The most distinctive feature of this site was a pair of adjacent phenylalanines on a strand of the target, a HesA/MoeB/ThiF family protein from Archaea. Nonpolar strand residues lay around the pair, with acidic residues close by in sequence. The binder was a nanobody (VHH). No laboratory measurements were made: the structures and the binding effects described here are all computational predictions.

Target sequence: MDLSVSEKERYDRQMRISGWGEEGQKKLKQSKVVVMGMGGLGCPASIYLAAAGVGNLVLVDKESSELSNLNRQILHWQKDLGRPKVLSAKEKIEELNSEIKVEAIKTEINEKNIEELVSGATVILDAMDNFRVRFLINRVCVEKTIPFVHAGIYGFQGQMTTIFPGKGPCLRCIFPQTPPETERFPVAGVTPGILGVLQATEVIKLIVGLGEPLIGKILFFDGEDMTFITCEVPRNPDCIICKKV

Starting binder sequence: QVQLVESGGGVVQTGDSLMLSCTVSGHISDYSISGWFRQTPRKQREFVAAITWSGTLKIYGNSVKGRFTVSRDNAKNMVYLRMNSLKPEDTAVYFCAVNDDGDLGRIFGRRYDYWGQGTQVTVSS

Structure prediction before any mutation:
């Protein structure tokens, strides 16, 4: 599985990073990343994963684009109103990088389909905006030993963490009780733009094997003060989800 | 009705320790987040520390990390802030706050659901 001449040219600047090289790029080419949610987090994350050369991208979302999305969902443009978000995004990603495979799946993620959706994935990118699906992703990914990168946003603020089953806390360790869903929460469009790209950064680090992923750590971002805070989170030895591993 | 009352403020000297207490009246959820903020007359409220109801997560502002410790006693409905190695720049009114929605994205938000009236901490040179 060698890189083509055009792939070596496209990815030259990143392959120059110490510890990446052609071997790191081949790992990206062979990987499958499932982006769950093609909204404010999923749009910036997926476009940068595509630019980096993630060889197999799977985009999952149930919705069609609406005017109220356009302050933050940068792959959905005025001309895409009423179109399925996953098709809108797939088209732009394929125009950006024709060397990768993109699969668009318009569906609601639920108990019946999540195991199939995560099947064969190298990493899941959790770009969801509700706790019900976030904890479903957590349970299934822990059961199948698939790492995922979680983020949440509110206003100018957000948090993110990397869940690596067996090596650190899962999302249930962090949230022992499920919080209620928040409706109509405020969001500045730049906030998911930043966090989505940071999620992509974590995915790339996991696949290439570079740096230190946010395993056992939560990164908090405050855009009002331009502050980042990292907090360590221990694995809960009594966690009903991850104690099995 | 949730009500928050801070206590333990006062005048201390540089290098001293002080412990603030926040008494929570009423019911808060087991997914709530309790926070400490501080304010001087010329600045917006600054995030100091937060703790989840379970105590699993304790978060500290960069200016206080390593010096302050947040804790809670759920049986007594109390949240605490132990402040060690106090400096003159720690002088402020300290507020206890509670977010009863459990959203970690709101930890810095200064728009917590419930706020106390504050307690003055003054650190002399």
């Amino acid at each position: 599985m060698d890189l083509s001449v055009s792939e070596k040219e496209r990815y030259d600047r990143q392959m120059r990073i110490s510890g990446w090289g052609e071997e790191g790029q081949k790992k990206l080419k062979q990987s499958k990343v499932v982006v769950m949610g093609m909204g404010g987090l999923g749009c910036p994350a997926s476009i940068y994963l595509a630019a980096a050369g993630v060889g197999n991208l799977v985009l999952v979302d149930k919705e069609s684009s609406e005017l109220s999305n356009l302050n933050r969902q940068i792959l959905h443009w005025q001309k895409d109103l009423g179109r399925p978000k996953v098709l809108s995004a797939k088209e732009k990603i394929e125009e950006l990088n024709s060397e990768i495979k993109v699969e668009a799946i318009k569906t609601e993620i639920n108990e019946k389909n999540i195991e199939e959706l995560v099947s064969g994935a190298t990493v899941i990118l959790d770009a969801m905006d509700n706790f019900r699906v976030r904890f479903l992703i957590n349970r299934v990914c822990v059961e199948k030993t698939i790492p995922f990168v979680h983020a949440g946003i509110y206003g100018f603020q957000g948090q993110m963490t990397t869940i690596f089953p067996g090596k650190g806390p899962c999302l249930r360790c962090i949230f022992p009780q499920t919080p209620p869903e928040t409706e109509r929460f405020p969001v500045a469009g730049v906030t998911p733009g930043i966090l989505g790209v940071l999620q992509a950064t974590e995915v790339i680090k996991l696949i290439v094997g570079l740096g230190e992923p946010l395993i056992g750590k939560i990164l908090f971002f405050d855009g009002e003060d331009m502050t980042f805070i990292t907090c360590e989170v221990p694995r809960n030895p009594d966690c009903i989800i991850c104690k099995k591993v | 009705q949730v009500q928050l009352v801070e206590s333990g403020g006062g005048v201390v000297q540089t290098g001293d320790s002080l412990m603030l207490s926040c008494t929570v009246s009423g019911h808060i959820s087991d997914y709530s987040i309790s926070g400490w903020f501080r304010q001087t007359p010329r600045k917006q409220r600054e995030f100091v520390a937060a703790i989840t109801w379970s105590g699993t997560l304790k978060i500290y502002g960069n200016s206080v990390k390593g010096r302050f410790t947040v804790s809670r006693d759920n049986a007594k409905n109390m949240v605490y802030l132990r402040m060690n190695s106090l400096k003159p720049e720690d002088t402020a009114v300290y507020f206890c706050a509670v977010n009863d929605d459990g959203d970690l994205g709101r930890i810095f938000g200064r728009r917590y659901d419930y706020w106390g009236q504050g307690t003055q901490v003054t650190v002399s040179s």

Numbering ran sequentially along each chain, not by an antibody scheme. The phenylalanine pair was F220 and F221 of the target. In the modelled starting complex, the binder's F108 (CDR3) lay against both, and also against target D222 and I229. Binder I107 (CDR3) and I59 (CDR2) also touched F220, I59 reached C231 as well, and L57 (CDR2) covered I218 and C231. Binder R110 and R111 formed salt bridges with target E224, R110 also pairing with D225. Further along CDR3, L104, G105 and R106 met a second strand region around Y154 and Q159. Binder Y31 (CDR1) rested on the loop prolines P179 and P180. Each mutation below was made on the best design so far, called the template.

**Step 1: F108L**

Mutation F108L, in the middle of CDR3; predicted affinity flag: up. The change was plain, and L108 entered the template. F108 had touched target F220, F221, D222 and I229, and L108 kept all four. The backbone hydrogen bond from binder G109 to target Q157 was lost, evidently without net cost. A smaller, non-aromatic side chain possibly suited this nonpolar surface better than the ring.

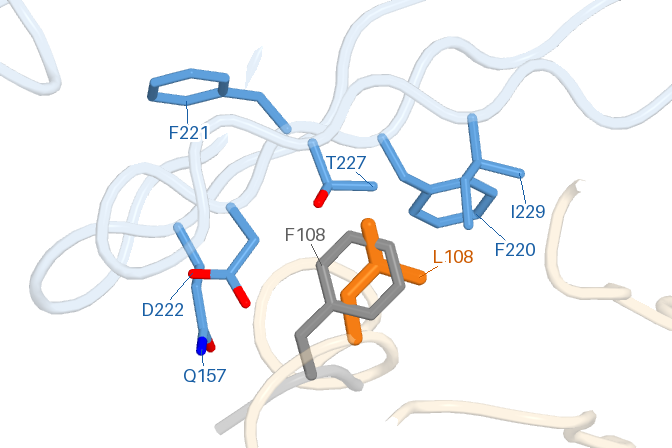
Close-up of F108L, with the old side chain in gray, the new one in orange and target residues, including F220, F221, D222 and I229, in blue. These views use one predicted model apiece and draw its polar contacts as dashes; some don't hold up in repeat predictions, and the text doesn't count them.

**Step 2: L108I**

L108I revisited the same CDR3 position. Engagement of the target by the L108I variant was predicted to persist essentially unchanged, and the template stayed as it was. I108 touched the same F220, F221, D222 and I229 as L108 had. Leucine and isoleucine are equal in size and both nonpolar, which probably accounts for the tie.

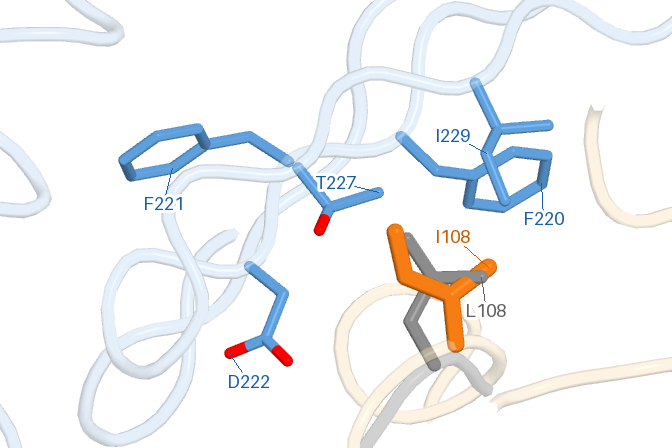
Close-up of L108I beside target residues F220, F221, D222 and I229.

**Step 3: I59F**

I59F placed an aromatic ring in CDR2. The binder bearing I59F was predicted to underperform the template by a wide margin, and I59 was retained. F59 still touched target F220 and C231, as I59 had, but the surroundings shifted. Binder L57 exchanged I218 for I174, while D103 lost Y154 and L104 lost Q159. The G109 backbone bond to Q157 returned, without rescuing the design. The larger ring may have been too bulky for its neighbors.

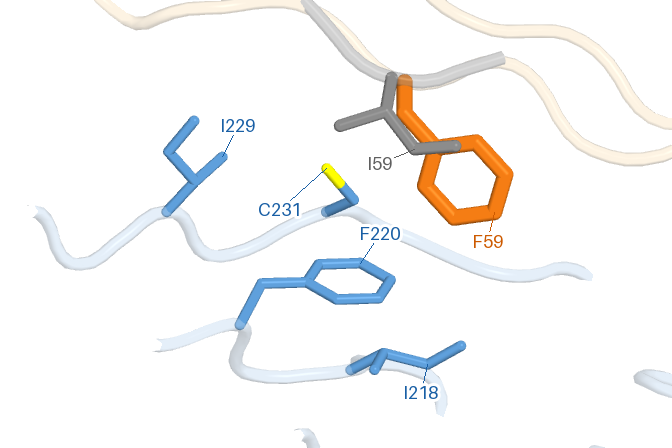
Close-up of I59F beside target residues I218, F220, I229 and C231.

**Step 4: L108G**

L108G removed the side chain at the center of CDR3. In this binder, L108G was predicted to reduce binding severely, and the template kept L108. The leucine had covered F220, F221, D222 and I229; glycine held no steady contact with the target. The likely reason is the loss of nonpolar contact, since glycine has no side chain to replace it.

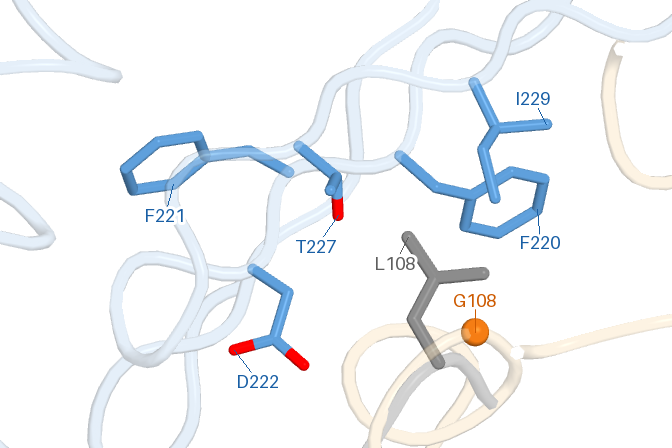
Close-up of L108G beside target residues F220, F221, D222 and I229.

**Step 5: D103N**

Mutation D103N, in the earlier part of CDR3; predicted affinity flag: up. The gain was plain, and N103 joined the template. Both D103 and N103 lay against target Y154, so the contacts alone did not explain the result. Asparagine is close to aspartate in size but carries no charge, and losing the negative charge may have helped.

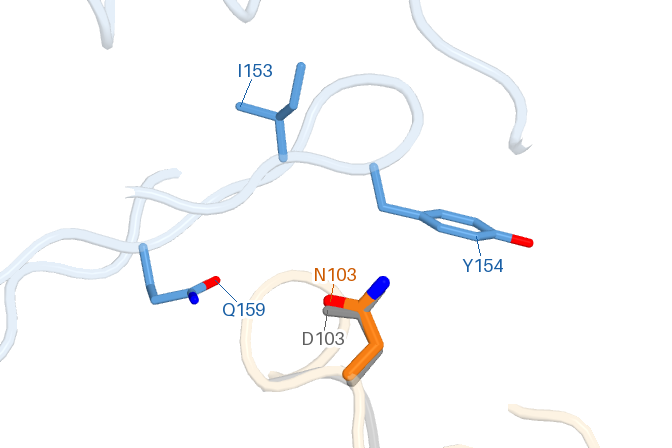
Close-up of D103N beside target residues I153, Y154 and Q159.

**Step 6: G105L**

G105L introduced a large nonpolar side chain into CDR3. Engagement of the target by the G105L variant was predicted to wane, and G105 stayed in the template. G105 had offered a backbone hydrogen bond to target Q159. L105 instead touched G152, I153, Y154, G158 and Q159, while N103 lost Y154 and L104 lost Q159. More contacts at one position therefore did not mean a better prediction; leucine's bulk may have disturbed its CDR3 neighbors.

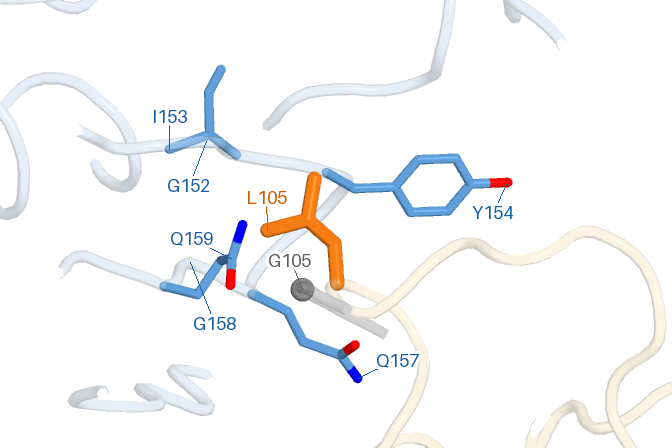
Close-up of G105L beside target residues G152, I153, Y154, G158 and Q159.

**Step 7: I59L with G105F**

I59L in CDR2 and G105F in CDR3 were introduced together. The binder bearing both was predicted to underperform the template, which was left unchanged. L59 kept F220 and C231 and added I229. F105 replaced the backbone bond to Q159 with broad contact to F131, R134, G152, I153, Y154 and Q159. Contacts thus increased while the prediction fell, and the pair could not show which mutation was responsible.

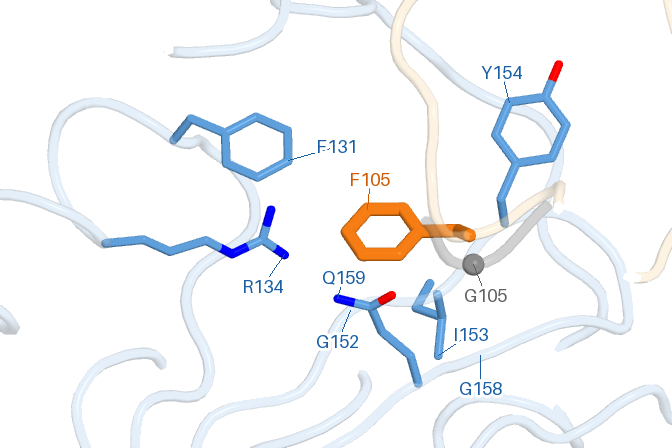
Close-up of G105F, one of the paired mutations, beside target residues F131, R134, I153, Y154 and Q159.

**Step 8: N103Y**

N103Y put a large aromatic side chain at the CDR3 position facing Y154. In this binder, N103Y was predicted not to alter binding appreciably, and N103 was kept. Where N103 had touched only target Y154, Y103 also reached T182 and F185, and binder L104 gained F220. The additional contacts brought no predicted benefit, and nothing in them explained why.

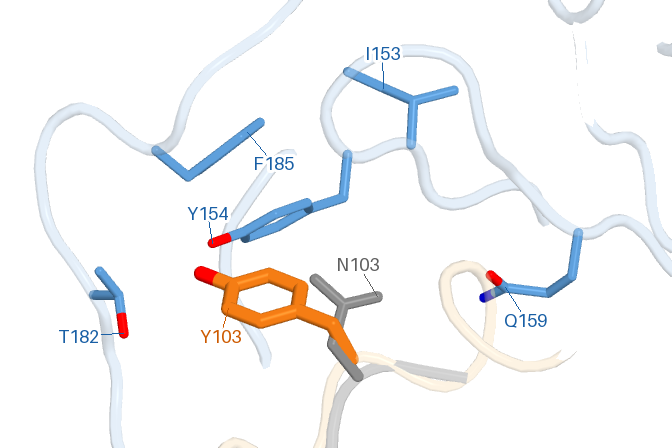
Close-up of N103Y beside target residues Y154, T182 and F185.

**Step 9: D101F**

Mutation D101F, near the start of CDR3; predicted affinity flag: down. The template kept D101. The aspartate had made only marginal contact with target P179 and P180, and F101 found no steady partner at all. Binder K65 gained a hydrogen bond to the backbone of T230, which did not offset the decline. A large nonpolar ring without a partner on the target was probably unfavorable.

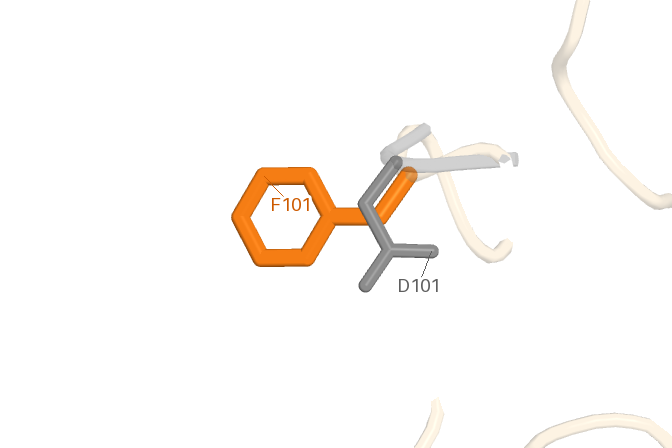
Close-up of D101F, where no target residue is close enough to be drawn.

**Step 10: I59M with G109W**

I59M in CDR2 was combined with G109W in CDR3. Engagement of the target by the double variant was predicted to wane, and neither mutation was carried forward. M59 preserved the contacts of I59 with F220 and C231. G109 had only grazed Q157 and D222, whereas W109 lay firmly on Q157. The contacts did not explain the loss, and the two mutations could not be separated.

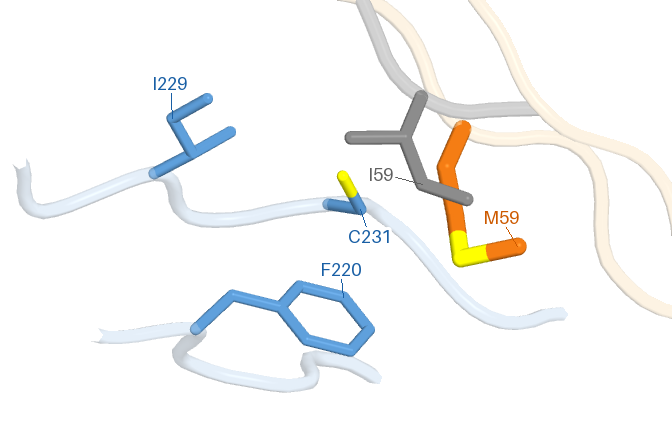
Close-up of I59M, one of the paired mutations, beside target residues F220, I229 and C231.

**Step 11: S54I with I59E**

S54I and I59E were both placed in CDR2. The binder bearing them was predicted to underperform the template by a wide margin, and the template was retained. S54 had made slight contact with target P176, and I59 had covered F220 and C231. Neither replacement could be placed reliably in the model, so their new contacts were unknown. A charged glutamate beside nonpolar F220 would be expected to be unfavorable, but the share of each mutation remained open.

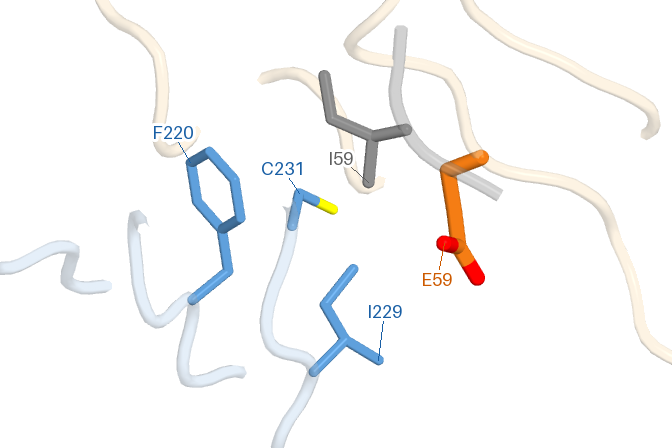
Close-up of I59E, one of the paired mutations, beside target residues F220, I229 and C231.

**Step 12: N99L with I107V**

N99L and I107V altered two CDR3 positions at once. In this binder, the pair was predicted to boost binding plainly, and both mutations entered the template. Residue 99 had no steady contact with the target before or after. V107 kept the contact of I107 with F220 despite being slightly smaller. The contacts left the gain unexplained, and credit could not be divided between the two.

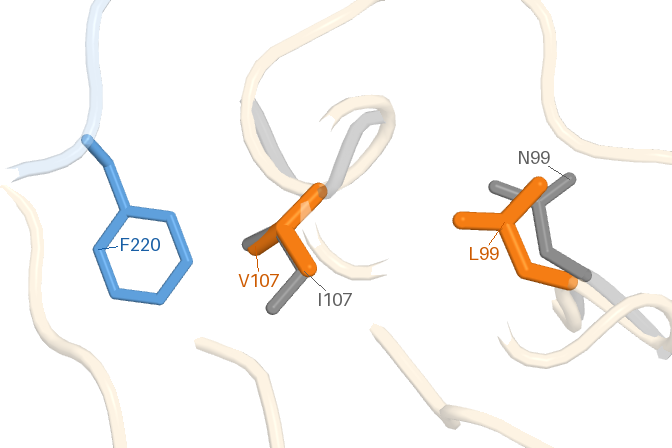
Close-up of I107V and N99L beside target residue F220.

**Step 13: G109S**

Mutation G109S, in CDR3; predicted affinity flag: flat. The template kept G109. Glycine had brushed Q157 and D222, while S109 made firmer contact with Q157. Binder L104 meanwhile lost its contact with Q159. The gain and the loss may have roughly cancelled.

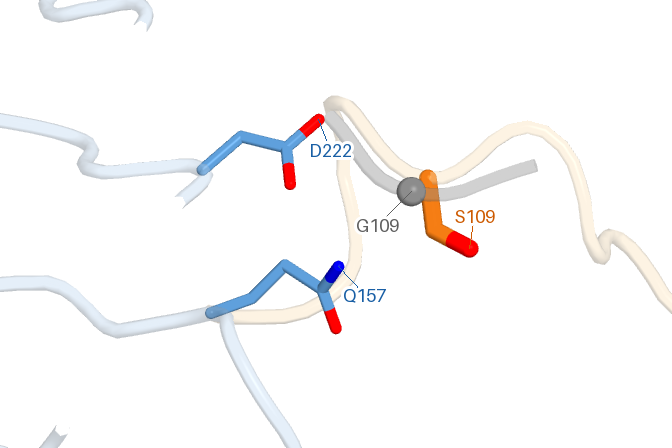
Close-up of G109S beside target residues Q157 and D222.

**Step 14: G105A**

G105A added the smallest possible side chain beyond glycine at this CDR3 position. Engagement of the target by the G105A variant was predicted to intensify plainly, and A105 joined the template. The backbone bond from G105 to Q159 gave way to contacts with I153 and G158, and N103 lost its contact with Y154. Alanine is much smaller than the leucine tried here earlier, so a small nonpolar group may be what this position accommodates.

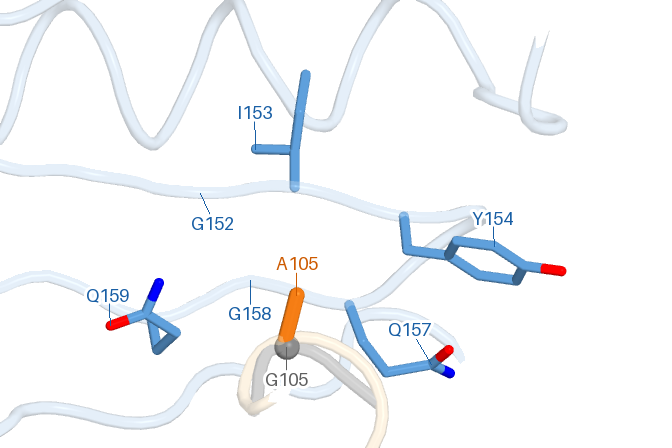
Close-up of G105A beside target residues I153, G158 and Q159.

**Step 15: L57I**

L57I exchanged one nonpolar CDR2 side chain for another. The binder bearing L57I was predicted to perform like the template, which kept L57. In the current model L57 touched target I218 and V233; I57 held both and added I174. With size and polarity preserved, near-equivalence was unsurprising.

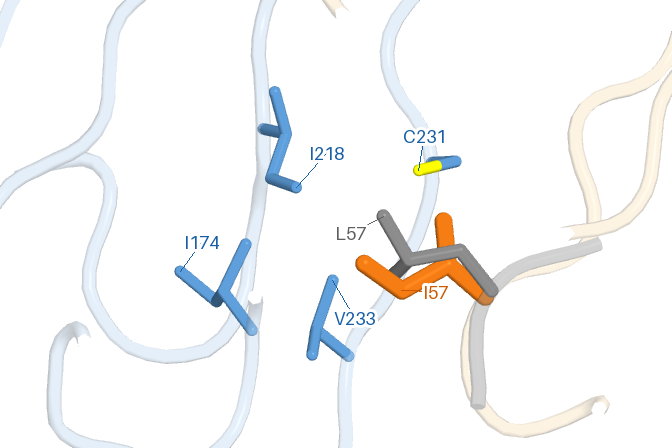
Close-up of L57I beside target residues I174, I218 and V233.

**Step 16: R106Q with L108N**

R106Q and L108N were introduced together in CDR3. In this binder, the pair was predicted to reduce binding, and the template was unchanged. Q106 retained the contact of R106 with Y154. N108 kept only I229, losing F220, F221 and D222, although A105 gained a backbone hydrogen bond to Q159. Polar asparagine probably suited the phenylalanine pair poorly, but a contribution from R106Q could not be excluded.

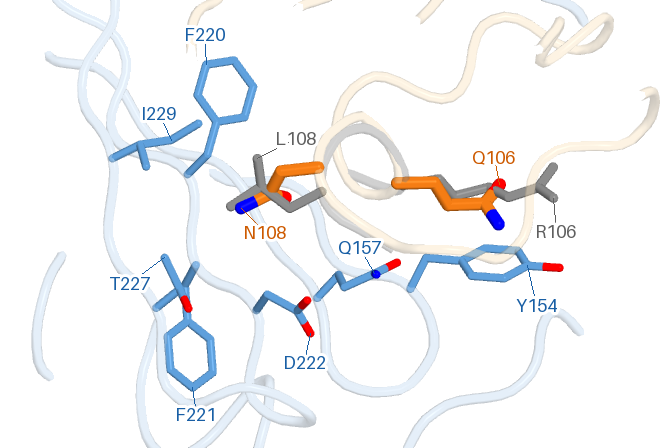
Close-up of L108N and R106Q beside target residues Y154, F220, F221, D222 and I229.

**Step 17: L57K**

Mutation L57K, in CDR2; predicted affinity flag: down. L57 remained in the template. K57 lost I218, kept V233 and added I174, and its side chain formed a hydrogen bond to the backbone of C173. That new bond did not compensate in the prediction, perhaps because a charged group is poorly suited to a largely nonpolar surface.

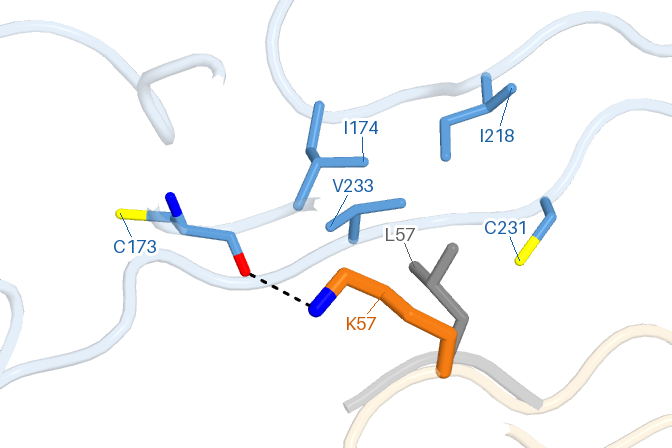
Close-up of L57K beside target residues C173, I174, I218 and V233.

**Final design and what the target favored**

The best design was the template after G105A. It carried N99L, D103N, G105A, I107V and F108L, and was predicted to bind far better than the starting binder.

Final binder sequence: QVQLVESGGGVVQTGDSLMLSCTVSGHISDYSISGWFRQTPRKQREFVAAITWSGTLKIYGNSVKGRFTVSRDNAKNMVYLRMNSLKPEDTAVYFCAVLDDGNLARVLGRRYDYWGQGTQVTVSS

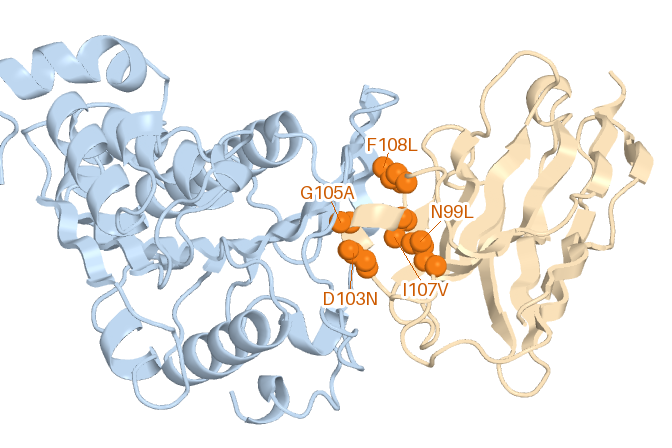
The whole final complex, with the target in pale blue, the binder in pale orange and the side chains that differ from the start as orange spheres.

The predictions favored a compact, nonpolar center. At binder position 108, facing F220, F221, D222 and I229, leucine and isoleucine were equivalent and leucine surpassed phenylalanine; glycine was strongly disfavored, and asparagine fell short in a pair. Position 59, against F220 and C231, favored isoleucine. Phenylalanine alone was far worse there, while leucine, methionine and glutamate appeared only in unsuccessful pairs. Position 57 accepted leucine or isoleucine, but not lysine. Valine at 107 kept contact with F220, although its benefit was not separated from that of N99L.

Near Y154 and Q159, size and charge both appeared to matter. Position 105 favored alanine over glycine, and leucine was worse than glycine; phenylalanine also failed, but alongside I59L. Position 103 favored asparagine over aspartate, with tyrosine no better than asparagine. Position 109 tolerated glycine or serine, whereas tryptophan was tried only in a losing pair. At position 101, phenylalanine was best avoided.

The arginines at 110 and 111 were never varied. Their modelled salt bridges with E224 and D225 make positive charge there a sensible feature to keep, as are the hydrogen bonds from N62 and K65 to the target backbone, though the need for each remains untested. Across the site, added contacts alone were a poor guide: several variants gained them without any predicted improvement.